How can an antibody grip a surface where polar side chains, exposed backbone, opposite charges and small hydrophobic patches lie side by side? This site on a Thoeris anti-defense 2-like domain-containing protein poses that problem, since any polar group that loses its water needs a new partner.

Target: MNFGEALHVLEQGGKVQRTGWNGNGMWLELQVPDEHSKMTLPYIFLSYPADAKNTPGARVPWAPSQTDVLAKDWQVV

Starting antibody Fv: VH: QVQLVQSGAEVKKPGASVKVSCKAFGYTSTNNIMHWVRQAPGQGLEWVGWIQPDSGRTRYAQKFQGRVTMTRDTSISTAYMELSRLRSDDTAVYYCARLIIYEPALYLLYWGQGTMVTVSS VL: DIQMTQSPSSVSASVGDRVTIACQASQSIDSYLNWYQQRPGKAPQLLIYKASTLQSGVPSRFSGSGSGTDFTLTINSLQPEDFATYYCQQSDKIPWTFGGGTKLEIK

Modelled complex:
């Protein structure tokens, strides 16, 4: 998929990743704010698997590169 | 093969709450998002919302915001939908359905048998 | 919200007939349209996804077409098991919305 298609999956609650990512099975999700959120607008975050070596189960803000945005190897997790 | 089995029919009075369960059996994809869809007698299908069981994250149709709560118990592969402050127009069959993402398509492939909720006044 | 308008609301037909059901979205949904069949007392079953792709196990007499706002389900050579209610559904935007349904009855 291109990123536009990946973004559509994210908007539907799905998870996406790049085939070429080096990070041990990481994926993206979309956070939609609720009454308990500090952020007031949606954002994309990067999730690490529970068995990740350095940051097991971590969820961090996603800072995409232009290479990520222009990539065509996006896939559903 | 995925099979979804829902809890039995319920009869409720206006102002009460109902909690419907949906248990999954068989093979599941890594994407396990569960949708809830209702159908009033003789009427069409209406989307209620979804829950992502691994995170507990939800999205609800605006119409149900504040009255619906979707939860799960991953240890028994079960999703729940609770609807509060029931009124007679909440009378419907409530379905759970498993989201399938076949890139880039999204659709509901596996459906529960439905749970009739009757709200009588 | 995206409104889905389905027509006709009902149709009478005989075994062997060809039937066409229309679905119109209130705004473009690209090809993010699914078709479901529902028999009385049963849950809906997926027939077609992404406007034109048949789900595995669905007979080839079913076909879908369209993109943007106008979509069509066609059933060639109706069989007795095809007498049911048919729903279109958009998967482009939350909330997901369904057409009002088309009841296909035996003439």
């Amino acid at each position: 998929m291109n990123f536009g298609e990946a973004l559509h999956v994210l908007e539907q609650g799905g998870k996406v990743q790049r085939t070429g990512w080096n990070g041990n099975g990481m994926w993206l999700e979309l956070q939609v704010p609720d009454e308990h959120s500090k952020m007031t607008l949606p954002y994309i975050f990067l999730s690490y698997p529970a068995d990740a070596k350095n940051t097991p189960g971590a969820r961090v803000p996603w800072a995409p590169s232009q290479t990520d945005v222009l990539a065509k190897d996006w896939q559903v997790v | 093969q995925v099979q979804l089995v829902q809890s039995g029919a319920e009869v409720k009075k206006p102002g009460a709450s109902v909690k419907v369960s949906c248990k999954a059996f068989g093979y599941t994809s890594t994407n396990n998002i569960m949708h809830w869809v209702r159908q009033a007698p003789g009427q069409g299908l209406e989307w209620v919302g979804w829950i992502q069981p691994d995170s507990g994250r939800t999205r609800y149709a605006q119409k149900f915001q504040g009255r619906v709560t979707m939860t799960r118990d991953t240890s028994i592969s079960t999703a729940y939908m609770e609807l509060s402050r029931l009124r007679s127009d909440d009378t419907a069959v409530y379905y759970c359905a498993r989201l399938i993402i076949y890139e880039p398509a999204l659709y509901l492939l596996y459906w529960g048998q439905g749970t009739m909720v009757t709200v009588s006044s | 919200d995206i409104q889905m308008t389905q027509s006709p609301s009902s149709v009478s037909a005989s075994v062997g007939d060809r039937v066409t059901i229309a679905c119109q979205a209130s705004q473009s949904i690209d090809s993010y349209l699914n078709w479901y069949q529902q028999r009385p007392g049963k849950a809906p079953q997926l027939l077609i996804y992404k406007a034109s792709t048949l789900q595995s196990g669905v007979p080839s007499r079913f076909s879908g077409s369209g993109s943007g706002t106008d979509f069509t389900l066609t059933i060639n050579s109706l069989q007795p098991e095809d007498f049911a209610t048919y729903y279109c559904q958009q998967s482009d935007k939350i909330p997901w919305t369904f057409g009002g349904g088309t009841k296909l009855e035996i003439k």

All structures are computed, and every effect on binding is a judgment from a model's scoring of the interface, not a measurement. Numbering is sequential along each chain. Antibody residues carry VH or VL, and unlabelled residues are the target's. Each variant is made from the running best, and its mutations are kept only if it is superior.

VH Trp50 lies against Gln12 and Gly13, and VL Ile94 against Gln12. What follows from VH Trp50 to His with VL Ile94 to Tyr?

Prediction: The variant is inferior by the score. Neither new residue can be placed reliably, so contacts cannot explain the result.

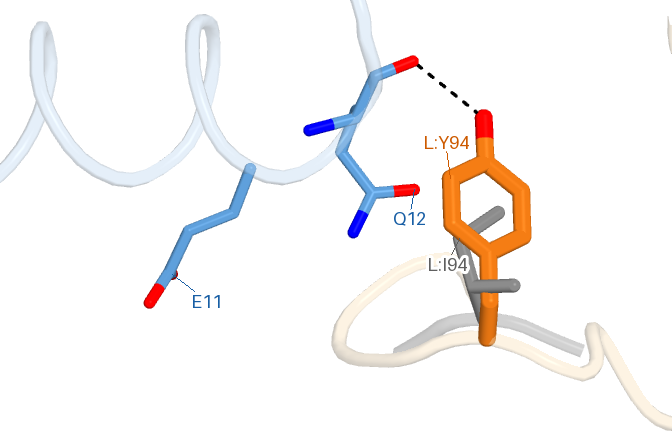
VL Ile94 to Tyr near Glu11 and Gln12, with the old side chain gray, the new one orange and target residues blue. Each close-up shows one of several predicted models, with close polar atoms joined by dashes; some don't hold up in repeat predictions, and the text doesn't count them.

VH Thr28 has no lasting contact with the target. Does VH Thr28 to Ile matter?

Prediction: The mutation is predicted to be harmless but brings no gain. Isoleucine finds no steady partner either, probably because it sits outside the interface.

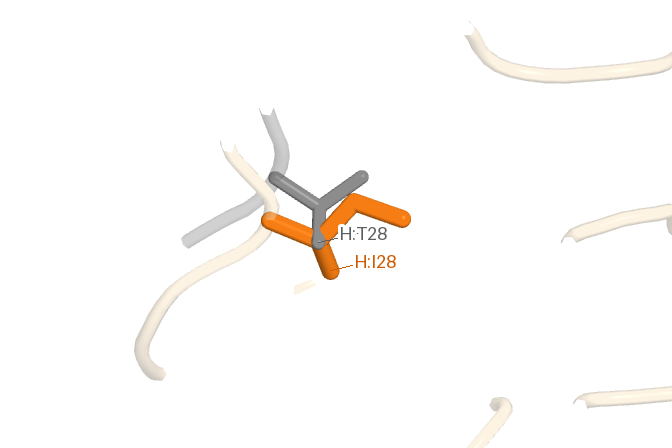
VH Thr28 to Ile, with no target residue close enough to draw.

VH Arg59 rests on Val32, and VH Ile101 on Val9 and Val76. How does VH Arg59 to Ser with VH Ile101 to Val fare?

Prediction: This is a predicted loss. Shorter side chains may give up packing, but the modelled pose is too uncertain to tell.

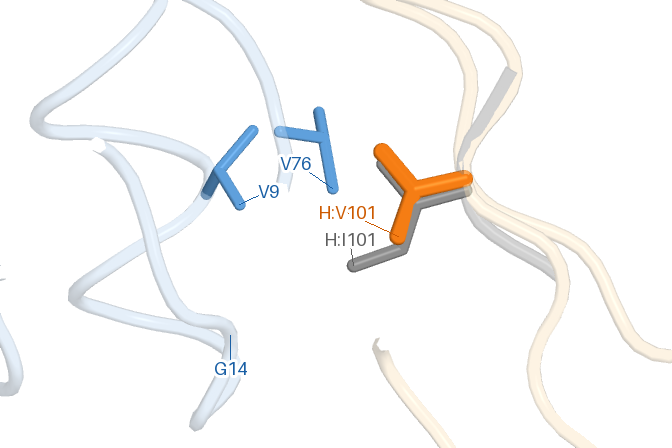
VH Ile101 to Val near Val9, Gly14 and Val76.

In CDR-H3, VH Glu103 touches Met1, Gln75 and Val76 and hydrogen-bonds to the Val76 backbone, while VH Leu106 meets Gln12. What about VH Glu103 to Tyr with VH Leu106 to Gln?

Prediction: The pair is predicted to be harmful. Tyrosine keeps Met1 and bonds to Glu5, and glutamine stays on Gln12. The cost may lie nearby, where VH Trp50 leaves Gln12 and VL Ser91 loses its bond to His8.

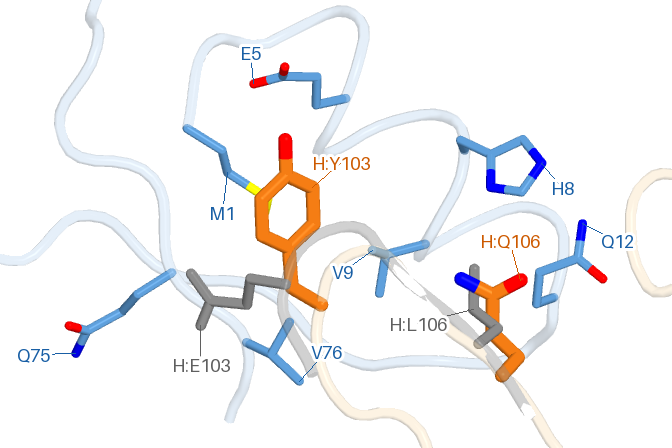
VH Glu103 to Tyr and VH Leu106 to Gln near Met1, Glu5, Gln12 and Val76.

What if those same glutamate contacts are changed by VH Glu103 to Met alone?

Prediction: The score is essentially level. Methionine adds packing against Glu5, Ala6, Val9 and Trp74, perhaps only compensating for the lost backbone bond.

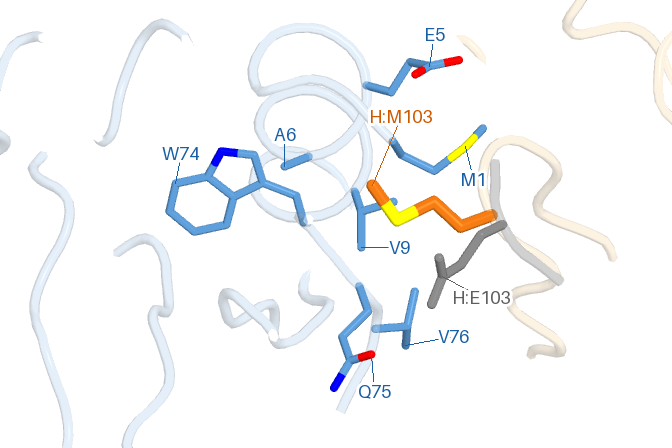
VH Glu103 to Met near Met1, Ala6, Val9 and Trp74.

Given the arginine's contact with Val32, what does VH Arg59 to Phe do?

Prediction: It is predicted to be harmless. The ring makes no lasting contact, suggesting that touching Val32 matters little.

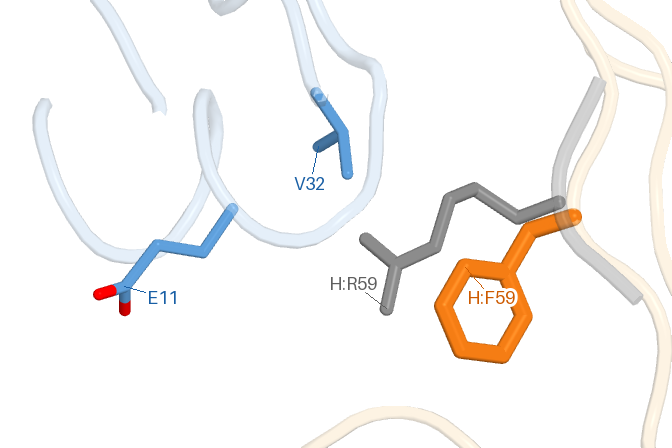
VH Arg59 to Phe near Glu11 and Val32.

VH Gln52 in CDR-H2 hydrogen-bonds to the Gly13 backbone, and VL Trp96 in CDR-L3 to Gln12. How does VH Gln52 to Asp with VL Trp96 to Asn compare?

Prediction: This is a predicted gain, and both mutations are carried forward. Asparagine keeps the Gln12 bond, and aspartate forms a salt bridge with Lys15, though close to the negative Glu29. VH Arg57 now pairs with Glu29 and bonds to the Gly13 backbone. This charge network is a plausible cause, although neither mutation is tested alone.

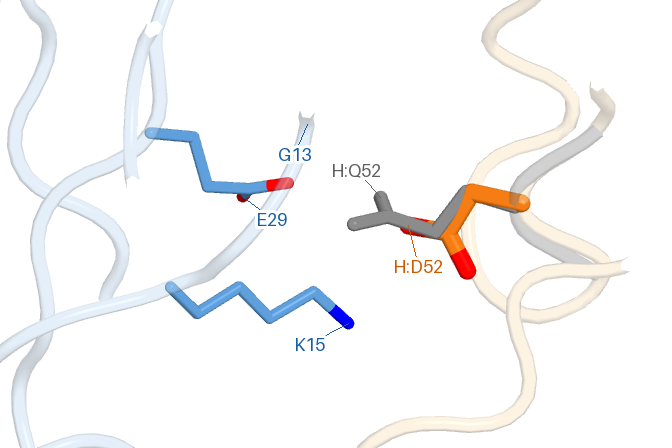
VH Gln52 to Asp near Gly13, Lys15 and Glu29.

VH Leu99 only grazes Gln12. What comes of VH Leu99 to Tyr?

Prediction: The variant is inferior by the score. Tyrosine bonds to Gln12, but VH Ile101 leaves Val76 and VH Glu103 loses its backbone bond there. The larger ring probably displaces CDR-H3.

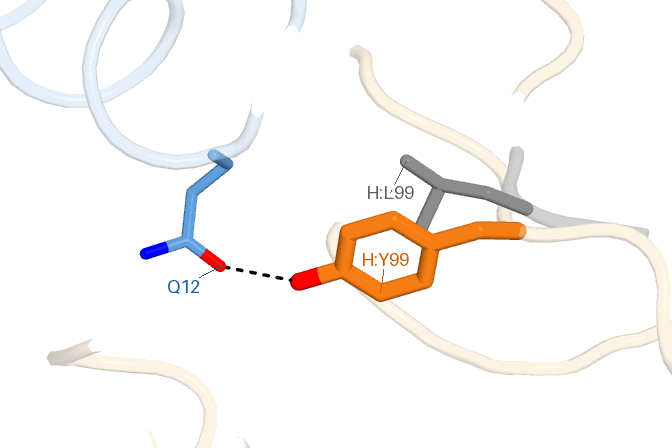
VH Leu99 to Tyr beside Gln12.

VH Asp54 forms a salt bridge with Lys15, and VH Ser55 brushes the target's Glu29 and Arg59. What happens with VH Asp54 to Trp and VH Ser55 to His?

Prediction: The score hardly moves. Tryptophan lies against Lys15 and Trp27, while histidine bonds to Glu29 and meets target Arg59. These contacts may offset the missing salt bridge.

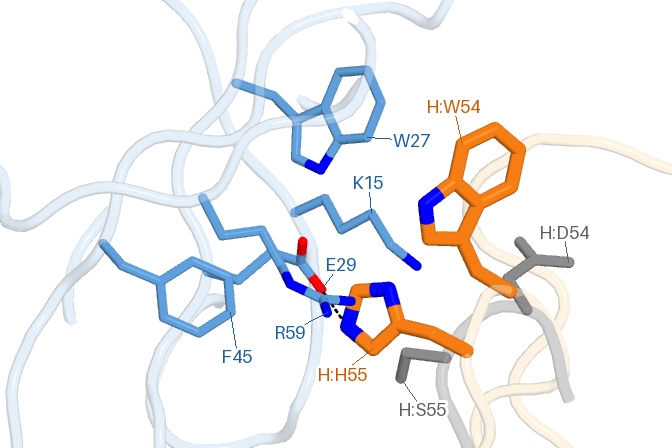
VH Asp54 to Trp and VH Ser55 to His near the target's Lys15, Trp27, Glu29 and Arg59.

VL Asp92 bonds through its backbone to His8 and Gln12. Does VL Asp92 to Tyr make a difference?

Prediction: The mutation is predicted to be harmless. The His8 bond goes, but the Gln12 bond survives, presumably because tyrosine offers the same backbone atoms.

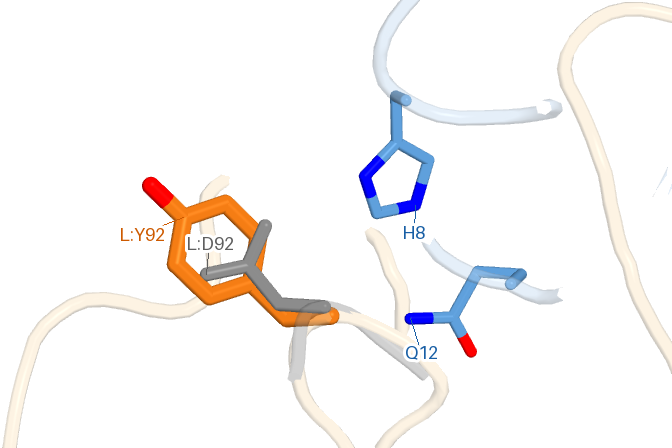
VL Asp92 to Tyr near His8 and Gln12.

VH Pro104 sits against the helix residue Glu5. What is the effect of VH Pro104 to Asp?

Prediction: It is predicted to be helpful and joins the running best. Aspartate stays against Glu5 despite their like charges, and VH Glu103 lets go of Gln75 and Val76. These contacts do not explain the gain.

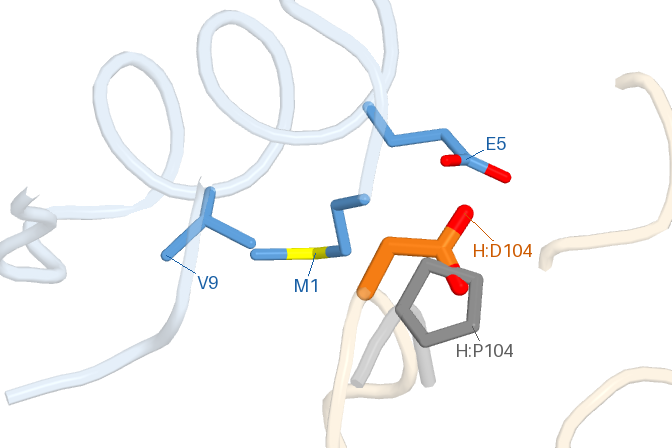
VH Pro104 to Asp near Met1, Glu5 and Val9.

VL Tyr32 in CDR-L1 leans on His8. How does VL Tyr32 to Ser fare?

Prediction: A predicted loss results. Serine scarcely reaches His8, so the ring's packing probably matters.

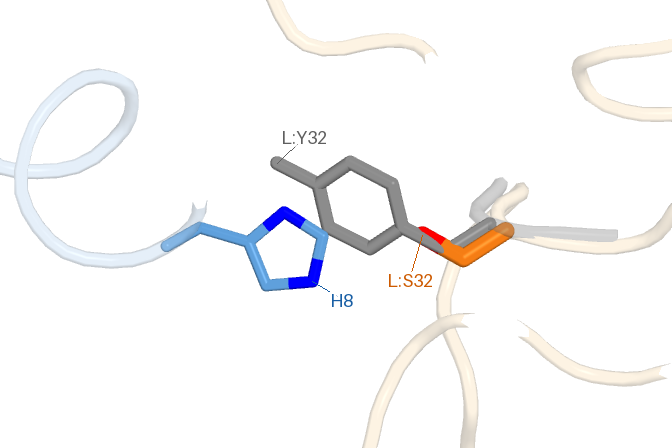
VL Tyr32 to Ser beside His8.

VH Asp52 pairs with Lys15, and the VL Asp92 backbone bonds to Gln12. What about VH Asp52 to Thr with VL Asp92 to Gly?

Prediction: Together they are predicted to be harmful. Both interactions disappear, as does the bond from VH Arg57 to Gly13. Lost charge or a more flexible backbone could be responsible.

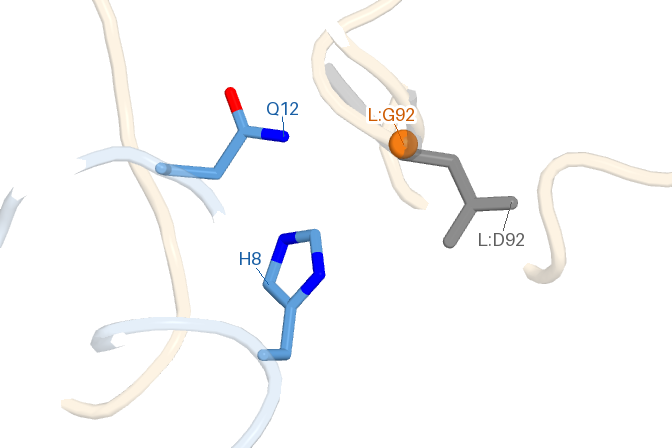
VL Asp92 to Gly near His8 and Gln12.

VH Glu103 now touches only Met1, and VL Ile94 still meets Gln12. What follows from VH Glu103 to Arg with VL Ile94 to Leu?

Prediction: The variant is comparable by the score. Leucine preserves the Gln12 contact and arginine merely skims the surface, suggesting that VH position 103 now contributes little.

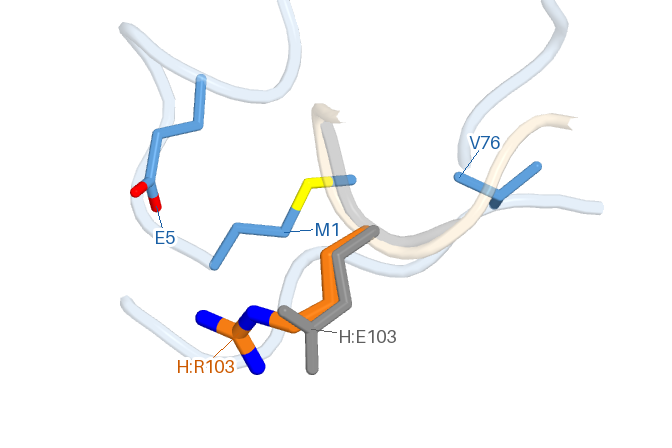
VH Glu103 to Arg near Met1, Glu5 and Val76.

VH Arg57 pairs with Glu29 and bonds to the Gly13 and Leu30 backbones, while VH Asp104 adjoins Glu5. How does VH Arg57 to Glu with VH Asp104 to Asn compare?

Prediction: By the score, it is inferior. Asparagine remains on Glu5, but glutamate only brushes Leu30 and Val32. Losing the arginine's bonds is the likelier cause, though the two effects cannot be separated.

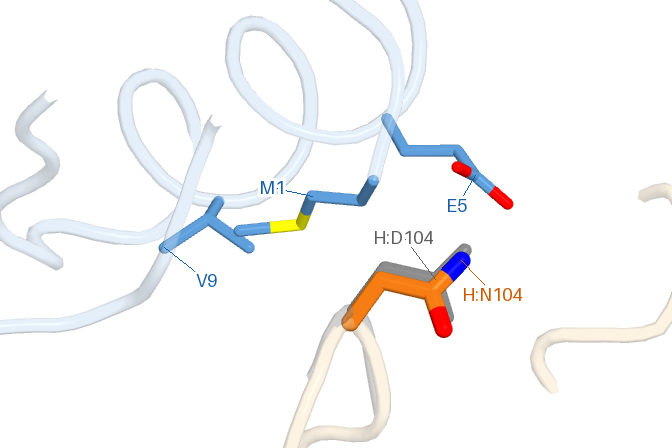
VH Asp104 to Asn near Met1, Glu5 and Val9.

The backbones of VL Ser91 and VL Asp92 bond to His8 and Gln12, respectively. What do VL Ser91 to Arg and VL Asp92 to Leu bring?

Prediction: They bring a predicted loss. Both bonds persist and arginine adds bonds to Gln12, so the contacts leave the result unexplained.

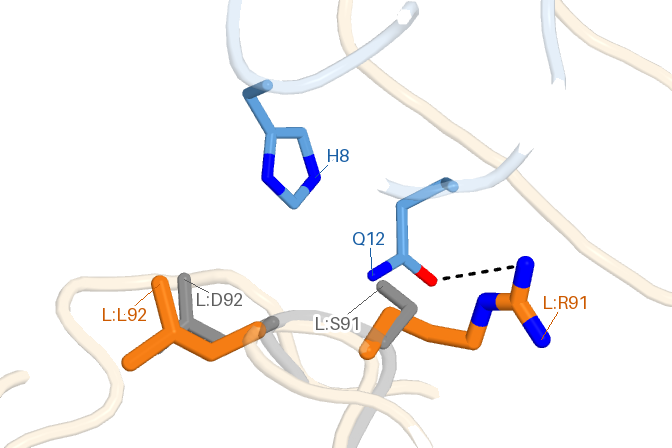
VL Ser91 to Arg and VL Asp92 to Leu near His8 and Gln12.

VH Ile33 in CDR-H1 covers Gly13, and VL Asn96 bonds to Gln12. What happens with VH Ile33 to Leu and VL Asn96 to Trp?

Prediction: The variant is superior by the score, and both mutations are kept. Each position retains its contact. VH Trp50 gains a bond to the Gln12 backbone and VH Asn31 reaches Lys15, while VL Ile94 leaves Gln12. The fit around this target loop may be closer.

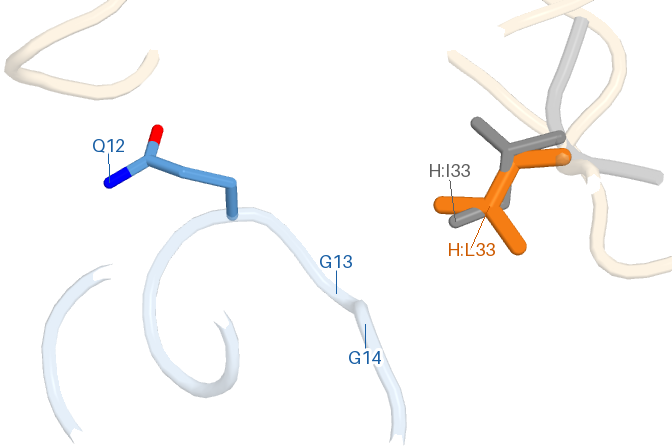
VH Ile33 to Leu near Gln12, Gly13 and Gly14.

This variant is the overall best, far superior to the start by the score and with a confidently predicted interface. It carries VH Ile33 to Leu, VH Gln52 to Asp and VH Pro104 to Asp, with VL Trp96 restored.

Final antibody Fv: VH: QVQLVQSGAEVKKPGASVKVSCKAFGYTSTNNLMHWVRQAPGQGLEWVGWIDPDSGRTRYAQKFQGRVTMTRDTSISTAYMELSRLRSDDTAVYYCARLIIYEDALYLLYWGQGTMVTVSS VL: DIQMTQSPSSVSASVGDRVTIACQASQSIDSYLNWYQQRPGKAPQLLIYKASTLQSGVPSRFSGSGSGTDFTLTINSLQPEDFATYYCQQSDKIPWTFGGGTKLEIK

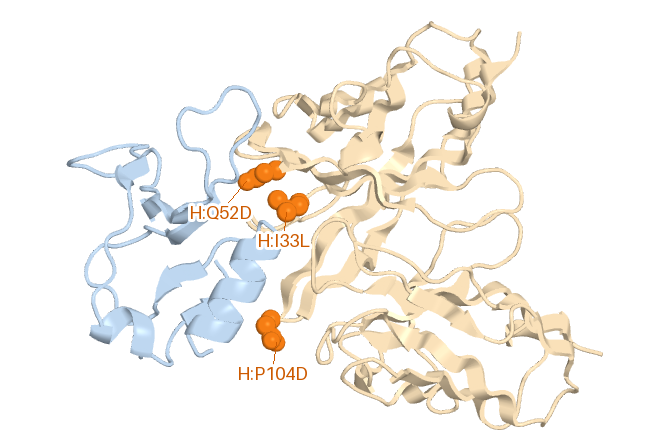
The final complex, with the target pale blue, the antibody pale orange and side chains that differ from the start as orange spheres.

The predictions favor a binder that surrounds His8, Gln12 and Gly13. That means aromatic packing from VL Tyr32 and VH Trp50, hydrogen bonds from VL Trp96 and the backbones of VL Ser91 and VL Asp92, and aliphatic side chains at VH positions 33 and 106, with VH Ile101 covering Val9 and Val76. They also favor matched charges, with VH Asp52 and VH Asp54 facing Lys15 and VH Arg57 facing Glu29. Aspartate is preferred to proline at VH position 104 for reasons that remain unclear.

The predictions discourage shrinking VL Tyr32 or putting a large ring at VH position 99. Less certainly, since the mutations come in pairs, they discourage neutralizing VH Asp52 or reversing the charge of VH Arg57. Extra contacts alone do not ensure a predicted gain, particularly when they displace existing ones.